# Substitutions in an antibody Fv against a plasmid stabilization system protein

The starting design was an antibody Fv set against a largely helical surface of a plasmid stabilization system protein from Cyanophyceae. All structures and binding effects described here were computed, not measured.

Target: MSRYIISPSASRDLNEIADYFLTINLEAGEMLFREFNKKCQNLAKFPNIGRSYSHIKLQLRGLPLDGYVILYRVVNDGVEILRVVIARRDLEKLFSDIDDY

Starting design: VH: QVQLVESGGGVVRPGRSLRLSCAASGFTFSDYSMNWVRQAPGKGLEWVAYINYKGSEKYYRDSVKGRFTISRDDSKNTLYLQMNSLRTEDTAVYYCARSSSPGKSPSYELEQMAVWGLGTTVTVSS VL: DIVMTQSPLSLSVTPGEPASISCRSSQSLLLYNVLNILDWYLQKPGHSPQLLIYLARRRHSGVPDRFSGSGSGTEYTLKISRVEAEDVGVYYCMQGLEIPKTFGQGTKLEIK

Structure prediction before any mutation:
């Protein structure tokens, strides 16, 4: 059964996003998280539908989420969500010191 | 300034009916979803019923379903709980509680009970 | 129904000392695998309940920052960093994920 796992770093990212949206637009925040969950469930079933970012970090993939990108890797029986960041974030800097996936 | 005041409690015999009222002031009542919560003497809190801001969705705890009816009259800024076929286990202080978010409310799960009334006491005894 | 279990059920604290109250749910309270639908309420003696913490960790307006919430899934904690006399009362956790909304048994906080 394919599942997705939220890493500690991704959980922190999601909490920061929630703090932003739930204070300024509760409806938009709920819609974002509903879509996040739906997209992550699809990633668990079809791990390769996201764009490859292997030129930045081996096995790194990304899937768009309304101005954000869901950064993940494929694991046994699904995917692990590594980060959820603003779509124009400097990904090379974000992963520059993490090579031990 | 934001206030909820319950009334209509009393002492009744089992099988009788009561209607509780919750008068709202200091906010636009029609924008908010509402709840009833009760507390039996010496016991904890127990959620009873919910009505959304439009009045189009109503939910009840199983033990009161079919006996209690939640309703609202936005023209009077008043929430109601019609309690029929009262039982001794319905003895409690009844609170009304207003949702945290007005208007374009999110789903039921994202509404907290942010404003509470003073409570009205219902005693059902033979 | 989701069963909410609090511990301890009674707590006696010296003023200025910390307090911690645990809440466990019979099933996960996560919505969209992100939002923890767990709220904390305080009922002071002779008063109506009041909202303290919502969505596990967010303080309601006017709640002092000595109150904090944490946890996820099935285990949640309310902490008071330094207990004051005005904090006396019964604390309830509540889940709003499923109908019916359900409360924990309550934790009575007293000053000693």
């Amino acid at each position: 059964m394919s599942r997705y796992i939220i890493s500690p770093s991704a959980s922190r990212d999601l909490n920061e996003i929630a703090d932003y949206f739930l204070t300024i637009n509760l409806e938009a925040g709920e819609m974002l998280f509903r879509e996040f969950n739906k997209k992550c469930q699809n990633l668990a079933k079809f791990p390769n539908i996201g764009r490859s970012y292997s030129h930045i970090k081996l096995q790194l993939r990304g899937l768009p989420l309304d101005g954000y990108v869901i950064l993940y890797r494929v694991v046994n029986d699904g995917v692990e969500i590594l980060r959820v960041v603003i779509a124009r974030r400097d990904l090379e800097k974000l992963f520059s010191d993490i090579d031990d996936y | 300034q934001v206030q909820l005041v319950e009334s209509g409690g009393g002492v009744v015999r089992p099988g009788r009916s009561l209607r509780l009222s919750c008068a709202a002031s200091g906010f636009t009542f029609s924008d908010y979803s509402m709840n009833w919560v009760r507390q039996a003497p010496g016991k904890g809190l127990e959620w009873v019923a919910y009505i959304n801001y439009k009045g189009s969705e109503k939910y009840y705890r199983d033990s009161v379903k079919g006996r209690f009816t939640i309703s609202r009259d936005d023209s009077k800024n008043t929430l109601y709980l019609q309690m029929n076929s009262l039982r001794t286990e319905d003895t409690a202080v009844y609170y009304c509680a207003r949702s945290s978010s007005p208007g374009k409310s999110p789903s039921y799960e994202l509404e907290q009970m942010a404003v509470w009334g003073l409570g009205t006491t219902v005693t059902v005894s033979s | 129904d989701i069963v909410m279990t609090q511990s301890p059920l009674s707590l006696s604290v010296t003023p200025g000392e910390p307090a911690s109250i645990s809440c466990r749910s019979s099933q996960s309270l996560l919505l969209y695998n992100v939002l923890n639908i767990l709220d904390w309420y305080l009922q002071k003696p002779g008063h109506s309940p009041q909202l303290l913490i919502y969505l596990a960790r967010r303080r309601h307006s006017g709640v002092p920052d000595r109150f904090s919430g944490s946890g996820s899934g099935t285990e949640y904690t309310l902490k008071i960093s330094r207990v004051e006399a005005e904090d006396v009362g019964v604390y309830y956790c509540m889940q709003g994920l499923e109908i019916p909304k359900t409360f924990g048994q309550g934790t009575k906080l007293e000053i000693k």

Binder residues are marked HC (heavy chain) or LC (light chain), and unmarked residues belong to the target. Numbering is sequential along each chain.

In CDR-H3, HC Pro106 rested on Leu26, while HC Ser107 hydrogen-bonded to Glu30 and HC Leu110 lay against it. In CDR-L1, LC Tyr32 hydrogen-bonded to Glu30 and Arg34, LC Asn33 met Tyr4 and Ile6, and LC Val34 and LC Leu35 covered a hydrophobic patch around Phe33. In CDR-L2, LC Arg57 and LC Arg58 formed salt bridges with Asp19. Each design was compared with its parent, the best design so far.

## HC Lys54→Asp

Under HC Lys54→Asp, predicted affinity hardly moved, and the parent was kept. Neither side chain made steady target contact from CDR-H2, which probably explains why the charge reversal was tolerated.

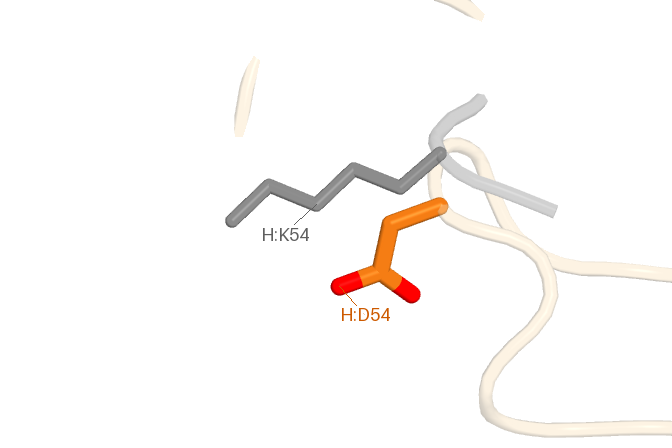
HC Lys54→Asp, with the old side chain gray and the new one orange; target residues, blue in close-ups, are too distant to appear here. In every panel, a dashed line is a polar contact in that particular model; the text goes by what most predictions agree on, which may be fewer bonds.

## LC Tyr32→Val/Asn33→Ile

With LC Tyr32→Val/Asn33→Ile, the binder was predicted to bind far less avidly. No reliable pose emerged. Neither aliphatic side chain could supply the original hydrogen bonds to Glu30, Arg34 and Tyr4, a plausible cause of the loss.

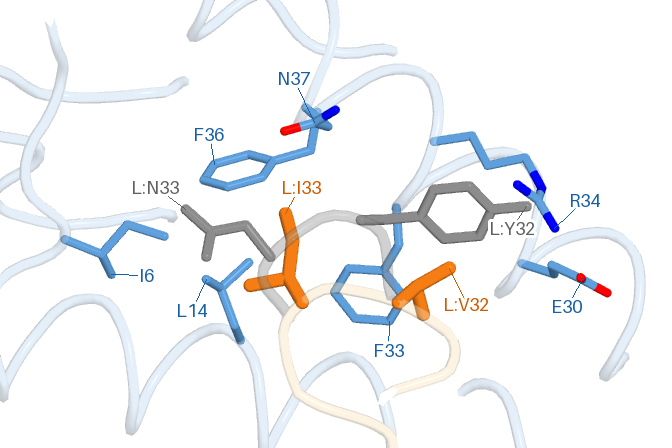
LC Tyr32→Val/Asn33→Ile with target Ile6, Glu30, Phe33 and Arg34.

## HC Pro106→His/LC Glu98→Gln

Under HC Pro106→His/LC Glu98→Gln, the modelled interface became stronger, and this design became the parent. Histidine lay against Leu26 as proline had, while LC position 98, in CDR-L3, had no steady contact before or after. The contacts did not explain the gain or assign it to either substitution.

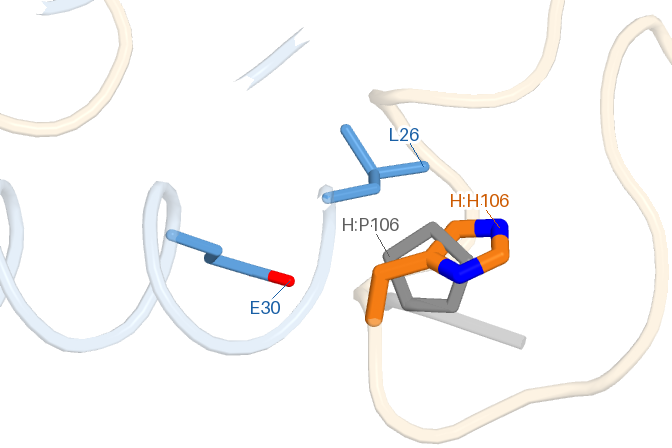
HC Pro106→His with target Leu26 and Glu30.

## HC Ser107→Gly/LC Tyr32→His

Owing to HC Ser107→Gly/LC Tyr32→His, the predicted complex weakened greatly. Both original residues had hydrogen-bonded to Glu30, and the variant could not be placed with confidence. Removing both hydroxyls may have left that carboxylate short of partners.

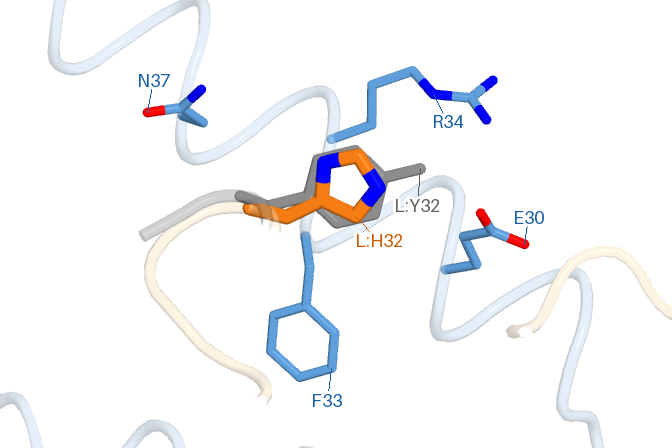
LC Tyr32→His, overlaid on the parent's pose, with target Glu30, Phe33 and Arg34.

## HC Ser105→Asn/LC Arg57→Asn

The computed outcome of HC Ser105→Asn/LC Arg57→Asn was a large loss of target engagement. HC position 105 still touched Glu27, but LC Asn57 kept neither the Asp19 salt bridge nor the hydrogen bond to the Asn15 backbone, and the pose shifted. The short, neutral amide probably could not stand in for arginine.

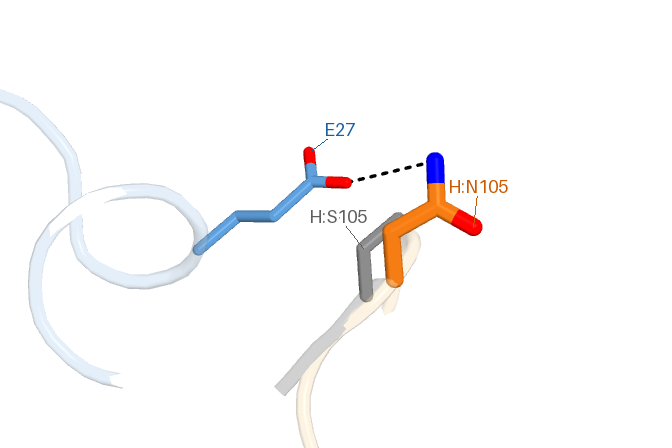
HC Ser105→Asn with target Glu27.

## HC Leu110→Tyr/LC Arg58→Lys

The binder with HC Leu110→Tyr/LC Arg58→Lys fell far short of the parent in predicted binding. Leucine had contacted Leu26 and Glu30, and arginine had paired with Asp19 while lying on Leu22. The variant had no dependable pose. Since lysine kept the charge, tyrosine's bulk or the missing guanidinium group may have been responsible.

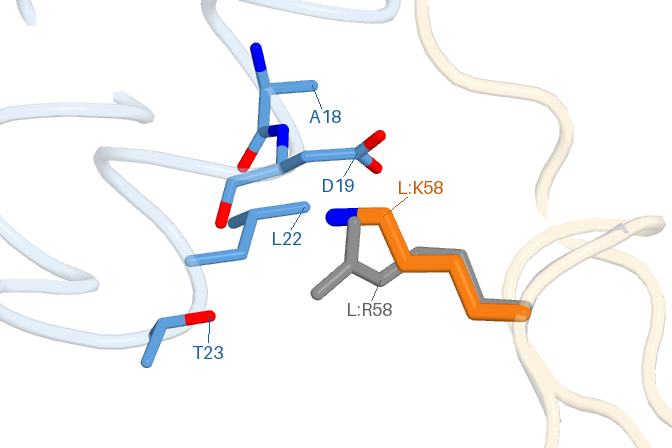
LC Arg58→Lys, overlaid on the parent's pose, with target Asp19 and Leu22.

## HC His106→Pro/LC Leu35→Trp

Under HC His106→Pro/LC Leu35→Trp, predicted affinity dropped sharply. Proline touched Leu26 and Glu27, and tryptophan reached beyond Phe33 to Ala18 and Glu30. However, LC Val34 lost Phe36 and LC Arg57 lost its hydrogen bond to Asn15. The large indole may have displaced its neighbours, although the return to proline could also have contributed.

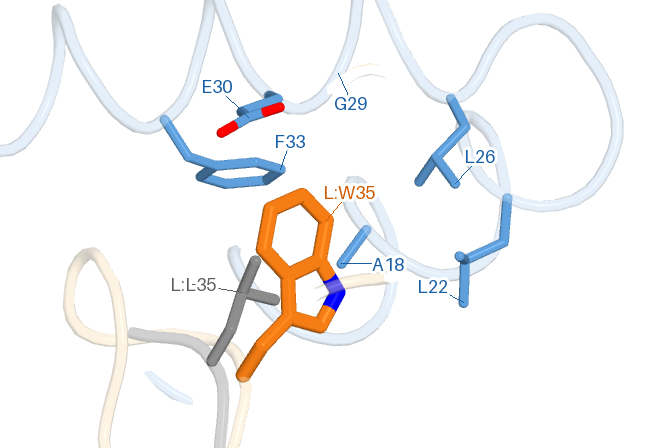
LC Leu35→Trp with target Ala18, Glu30 and Phe33.

## LC Arg57→Glu

With LC Arg57→Glu, the binder was expected to bind far less avidly. Arginine had engaged Asn15 and Asp19, and the variant gave no trustworthy pose. This single substitution showed that the position mattered, probably because a salt bridge gave way to repulsion between carboxylates.

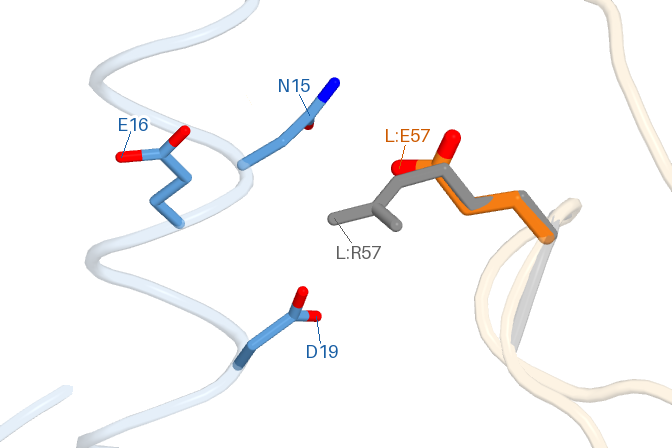
LC Arg57→Glu, overlaid on the parent's pose, with target Asn15, Glu16 and Asp19.

## HC His106→Val

Under HC His106→Val, the modelled interface grew stronger, and this design became the parent. Valine kept the Leu26 contact, while LC Asn33 regained contact with Ile6 and LC Arg57 stopped resting on Asn15. A compact, branched hydrocarbon may suit the target leucine better than a polar imidazole does.

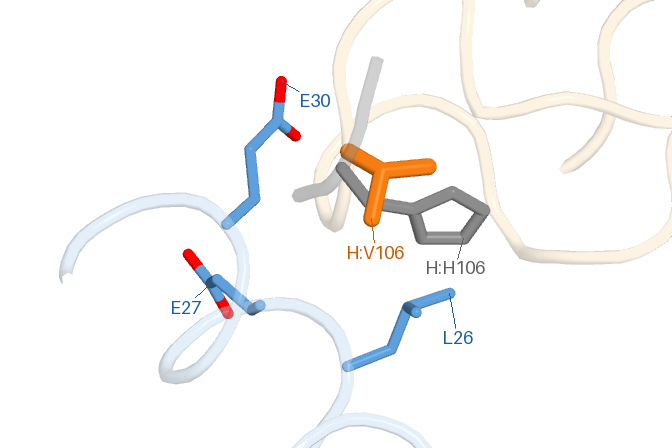
HC His106→Val with target Leu26, Glu27 and Glu30.

## HC Lys54→Asp alongside HC Val106

With HC Lys54→Asp in the new parent, the predicted complex held about as before. The position again made no steady contact with either charge, and the substitution was not kept.

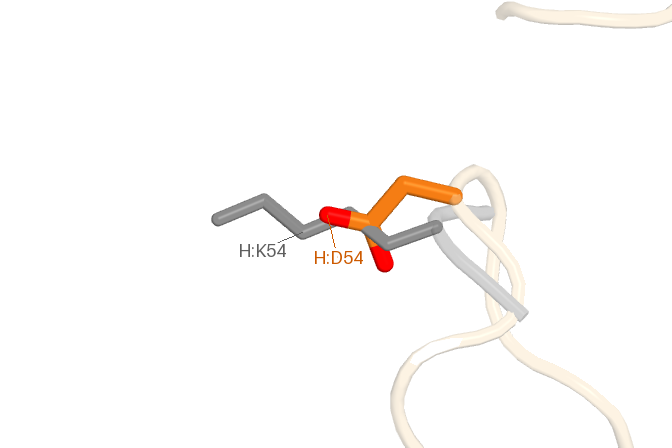
HC Lys54→Asp, with no target residue near enough to draw.

## HC Ser105→Lys/Glu111→Arg

The predicted result of HC Ser105→Lys/Glu111→Arg was a large loss of engagement. Serine had grazed Glu27 and Glu30, whereas lysine settled against Glu27; HC position 111 had no steady contact in either form. The light chain gained contacts with Asn37, Leu22 and Asn15, but HC Leu110 lost Glu30. The added bulk and positive charge may have disturbed CDR-H3.

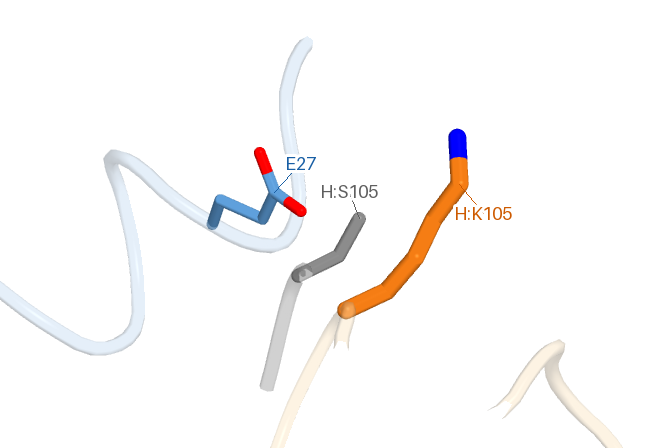
HC Ser105→Lys with target Glu27.

## HC Ala114→Asp

The binder with HC Ala114→Asp roughly matched the parent in predicted binding and was not carried forward. Neither residue engaged the target steadily from this CDR-H3 position. New contacts from HC Val106 to Glu27 and from LC Arg57 to Asn15 brought no evident benefit.

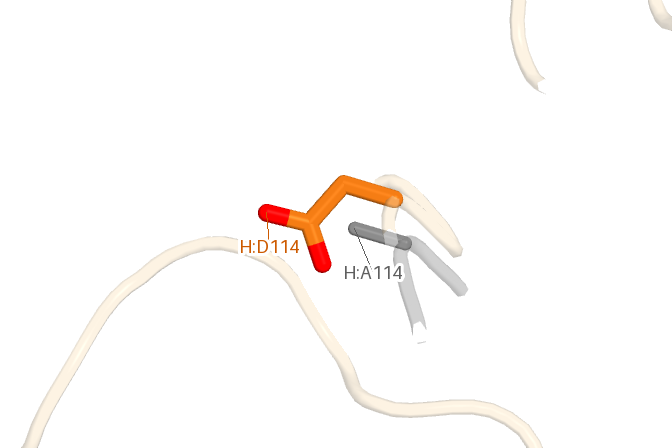
HC Ala114→Asp, with no target residue near enough to draw.

## HC Ser99→Leu/Ser105→Lys

Under HC Ser99→Leu/Ser105→Lys, computed affinity moved downward. HC position 99 remained without steady contact, and LC Leu55 gained contact with Leu22. Lysine only brushed Glu27, forming no salt bridge and losing serine's faint touch on Glu30. These small changes did not clearly explain the decline.

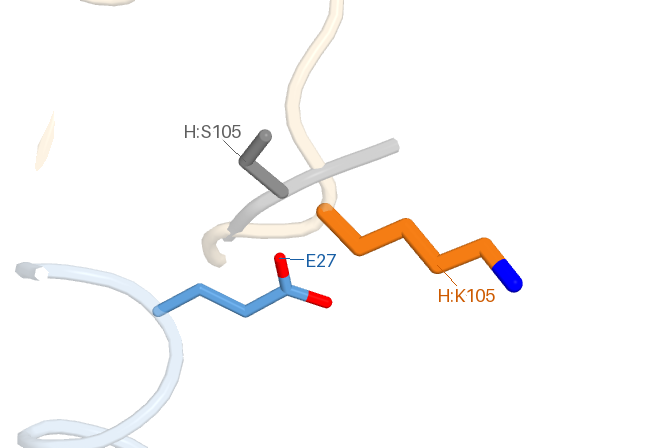
HC Ser105→Lys with target Glu27.

## LC Asn33→Gly

With LC Asn33→Gly, the binder was predicted to bind less avidly. Asparagine had lain against the strand residues Tyr4 and Ile6, whereas glycine only skimmed them and Asn37. Removing the side chain probably cost packing and may have loosened CDR-L1.

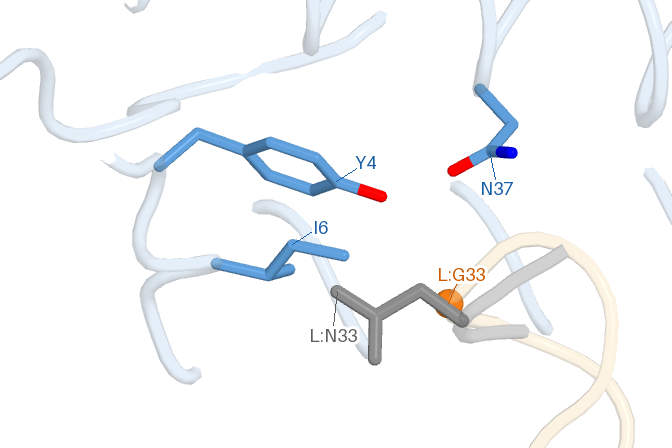
LC Asn33→Gly with target Tyr4, Ile6 and Asn37.

## LC Leu35→Tyr/Arg58→Leu

Under LC Leu35→Tyr/Arg58→Leu, the modelled interface became much weaker. Tyrosine still met Phe33 and the new leucine still met Leu22, but one Asp19 salt bridge was gone. LC Asn33 traded its Tyr4 contact for a hydrogen bond to Asn37. LC Val34 lost Phe36, as it had alongside LC Trp35, again suggesting crowding by an aromatic neighbour.

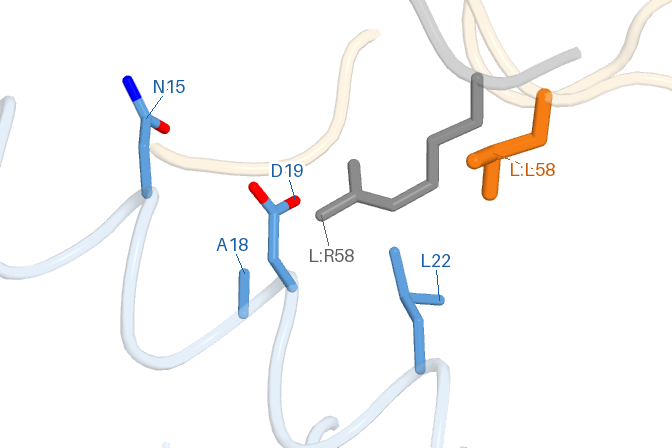
LC Arg58→Leu with target Asp19 and Leu22.

## LC Lys101→Arg

After LC Lys101→Arg, the predicted complex was about as stable as before, so the parent stayed. The CDR-L3 exchange preserved charge at a position without steady target contact. LC Arg57 regained its packing against Asn15, to no apparent effect.

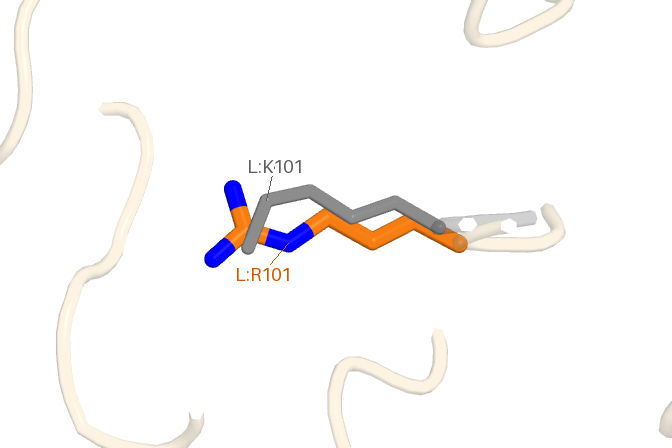
LC Lys101→Arg, with no target residue near enough to draw.

## HC Ser101→Ala/LC Leu55→Ile

The computed outcome of HC Ser101→Ala/LC Leu55→Ile was essentially no change in engagement, and neither was kept. Before and after, these positions only grazed Leu26 and Leu22, respectively, so the rim seemed to tolerate conservative changes. HC Glu109 came near the like-charged Glu30 without an obvious net cost.

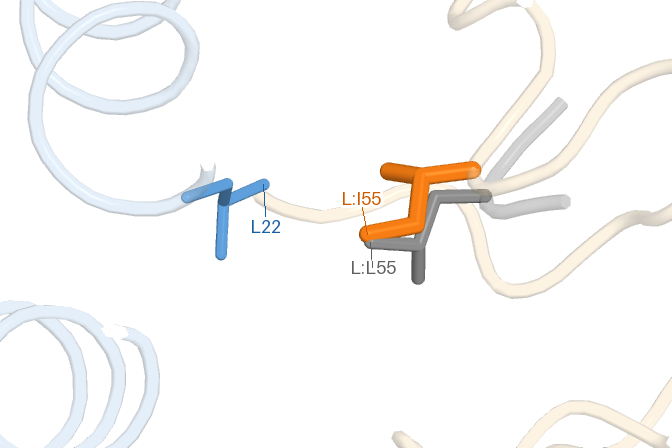
LC Leu55→Ile with target Leu22.

## LC Tyr32→Val/Asn33→Gly

The binder with LC Tyr32→Val/Asn33→Gly was predicted to underperform the parent by a wide margin. Its pose was uncertain. Glycine alone had cost less, suggesting that tyrosine's hydrogen bonds and its packing across Glu30, Phe33 and Arg34 mattered in their own right.

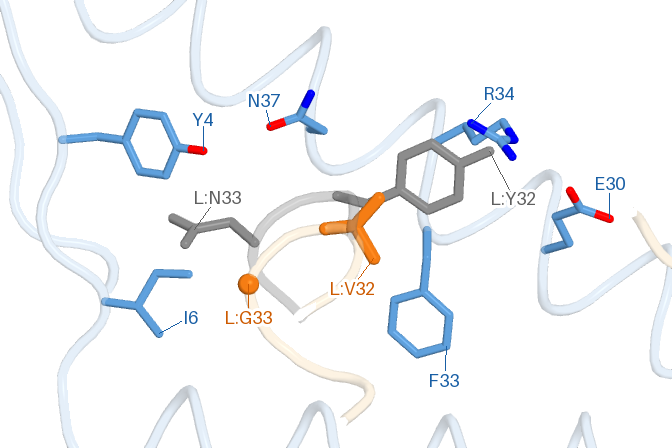
LC Tyr32→Val/Asn33→Gly with target Tyr4, Ile6, Glu30, Phe33 and Arg34.

## HC Pro106→Val/LC Glu98→Gln relative to the start

The best design carried HC Pro106→Val, reached by way of histidine, and LC Glu98→Gln. Its predicted binding was far better than that of the starting design, and its interface was modelled with moderate confidence.

Final design: VH: QVQLVESGGGVVRPGRSLRLSCAASGFTFSDYSMNWVRQAPGKGLEWVAYINYKGSEKYYRDSVKGRFTISRDDSKNTLYLQMNSLRTEDTAVYYCARSSSPGKSVSYELEQMAVWGLGTTVTVSS VL: DIVMTQSPLSLSVTPGEPASISCRSSQSLLLYNVLNILDWYLQKPGHSPQLLIYLARRRHSGVPDRFSGSGSGTEYTLKISRVEAEDVGVYYCMQGLQIPKTFGQGTKLEIK

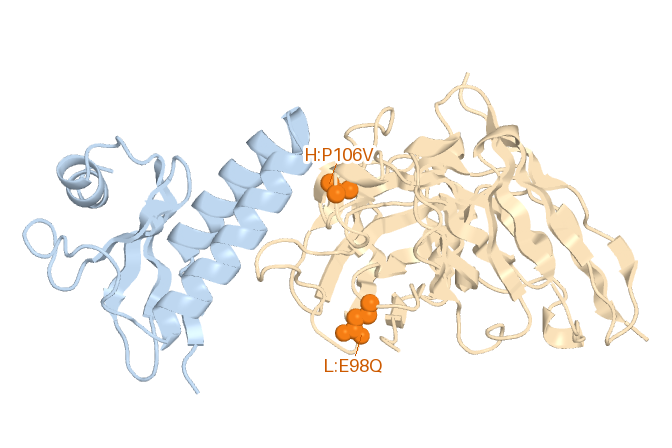
The whole final complex, with the target pale blue, the binder pale orange, and HC Val106 and LC Gln98 as orange spheres.

## What this target wants from a binder

The predictions favored valine at HC position 106 against Leu26, the only gain traced to a single substitution. LC Gln98 was carried along but never tested alone. Around Glu30, they favored the hydrogen-bonding side chains of HC Ser107 and LC Tyr32, supported by HC Leu110. The patch of Leu14, Phe33 and Phe36 was best served by the modest aliphatic side chains of LC Val34 and LC Leu35, with LC Asn33 covering Tyr4 and Ile6. At Asp19, the predictions favored arginines at LC positions 57 and 58, with the more direct evidence at 57.

They disfavored an acid at LC position 57 and glycine at LC position 33. On the less certain evidence of paired substitutions, they also disfavored replacing LC Tyr32 or HC Ser107, placing aromatics at LC position 35 or HC position 110, and enlarging HC Ser105. Single substitutions at positions without steady target contact left predicted binding about the same.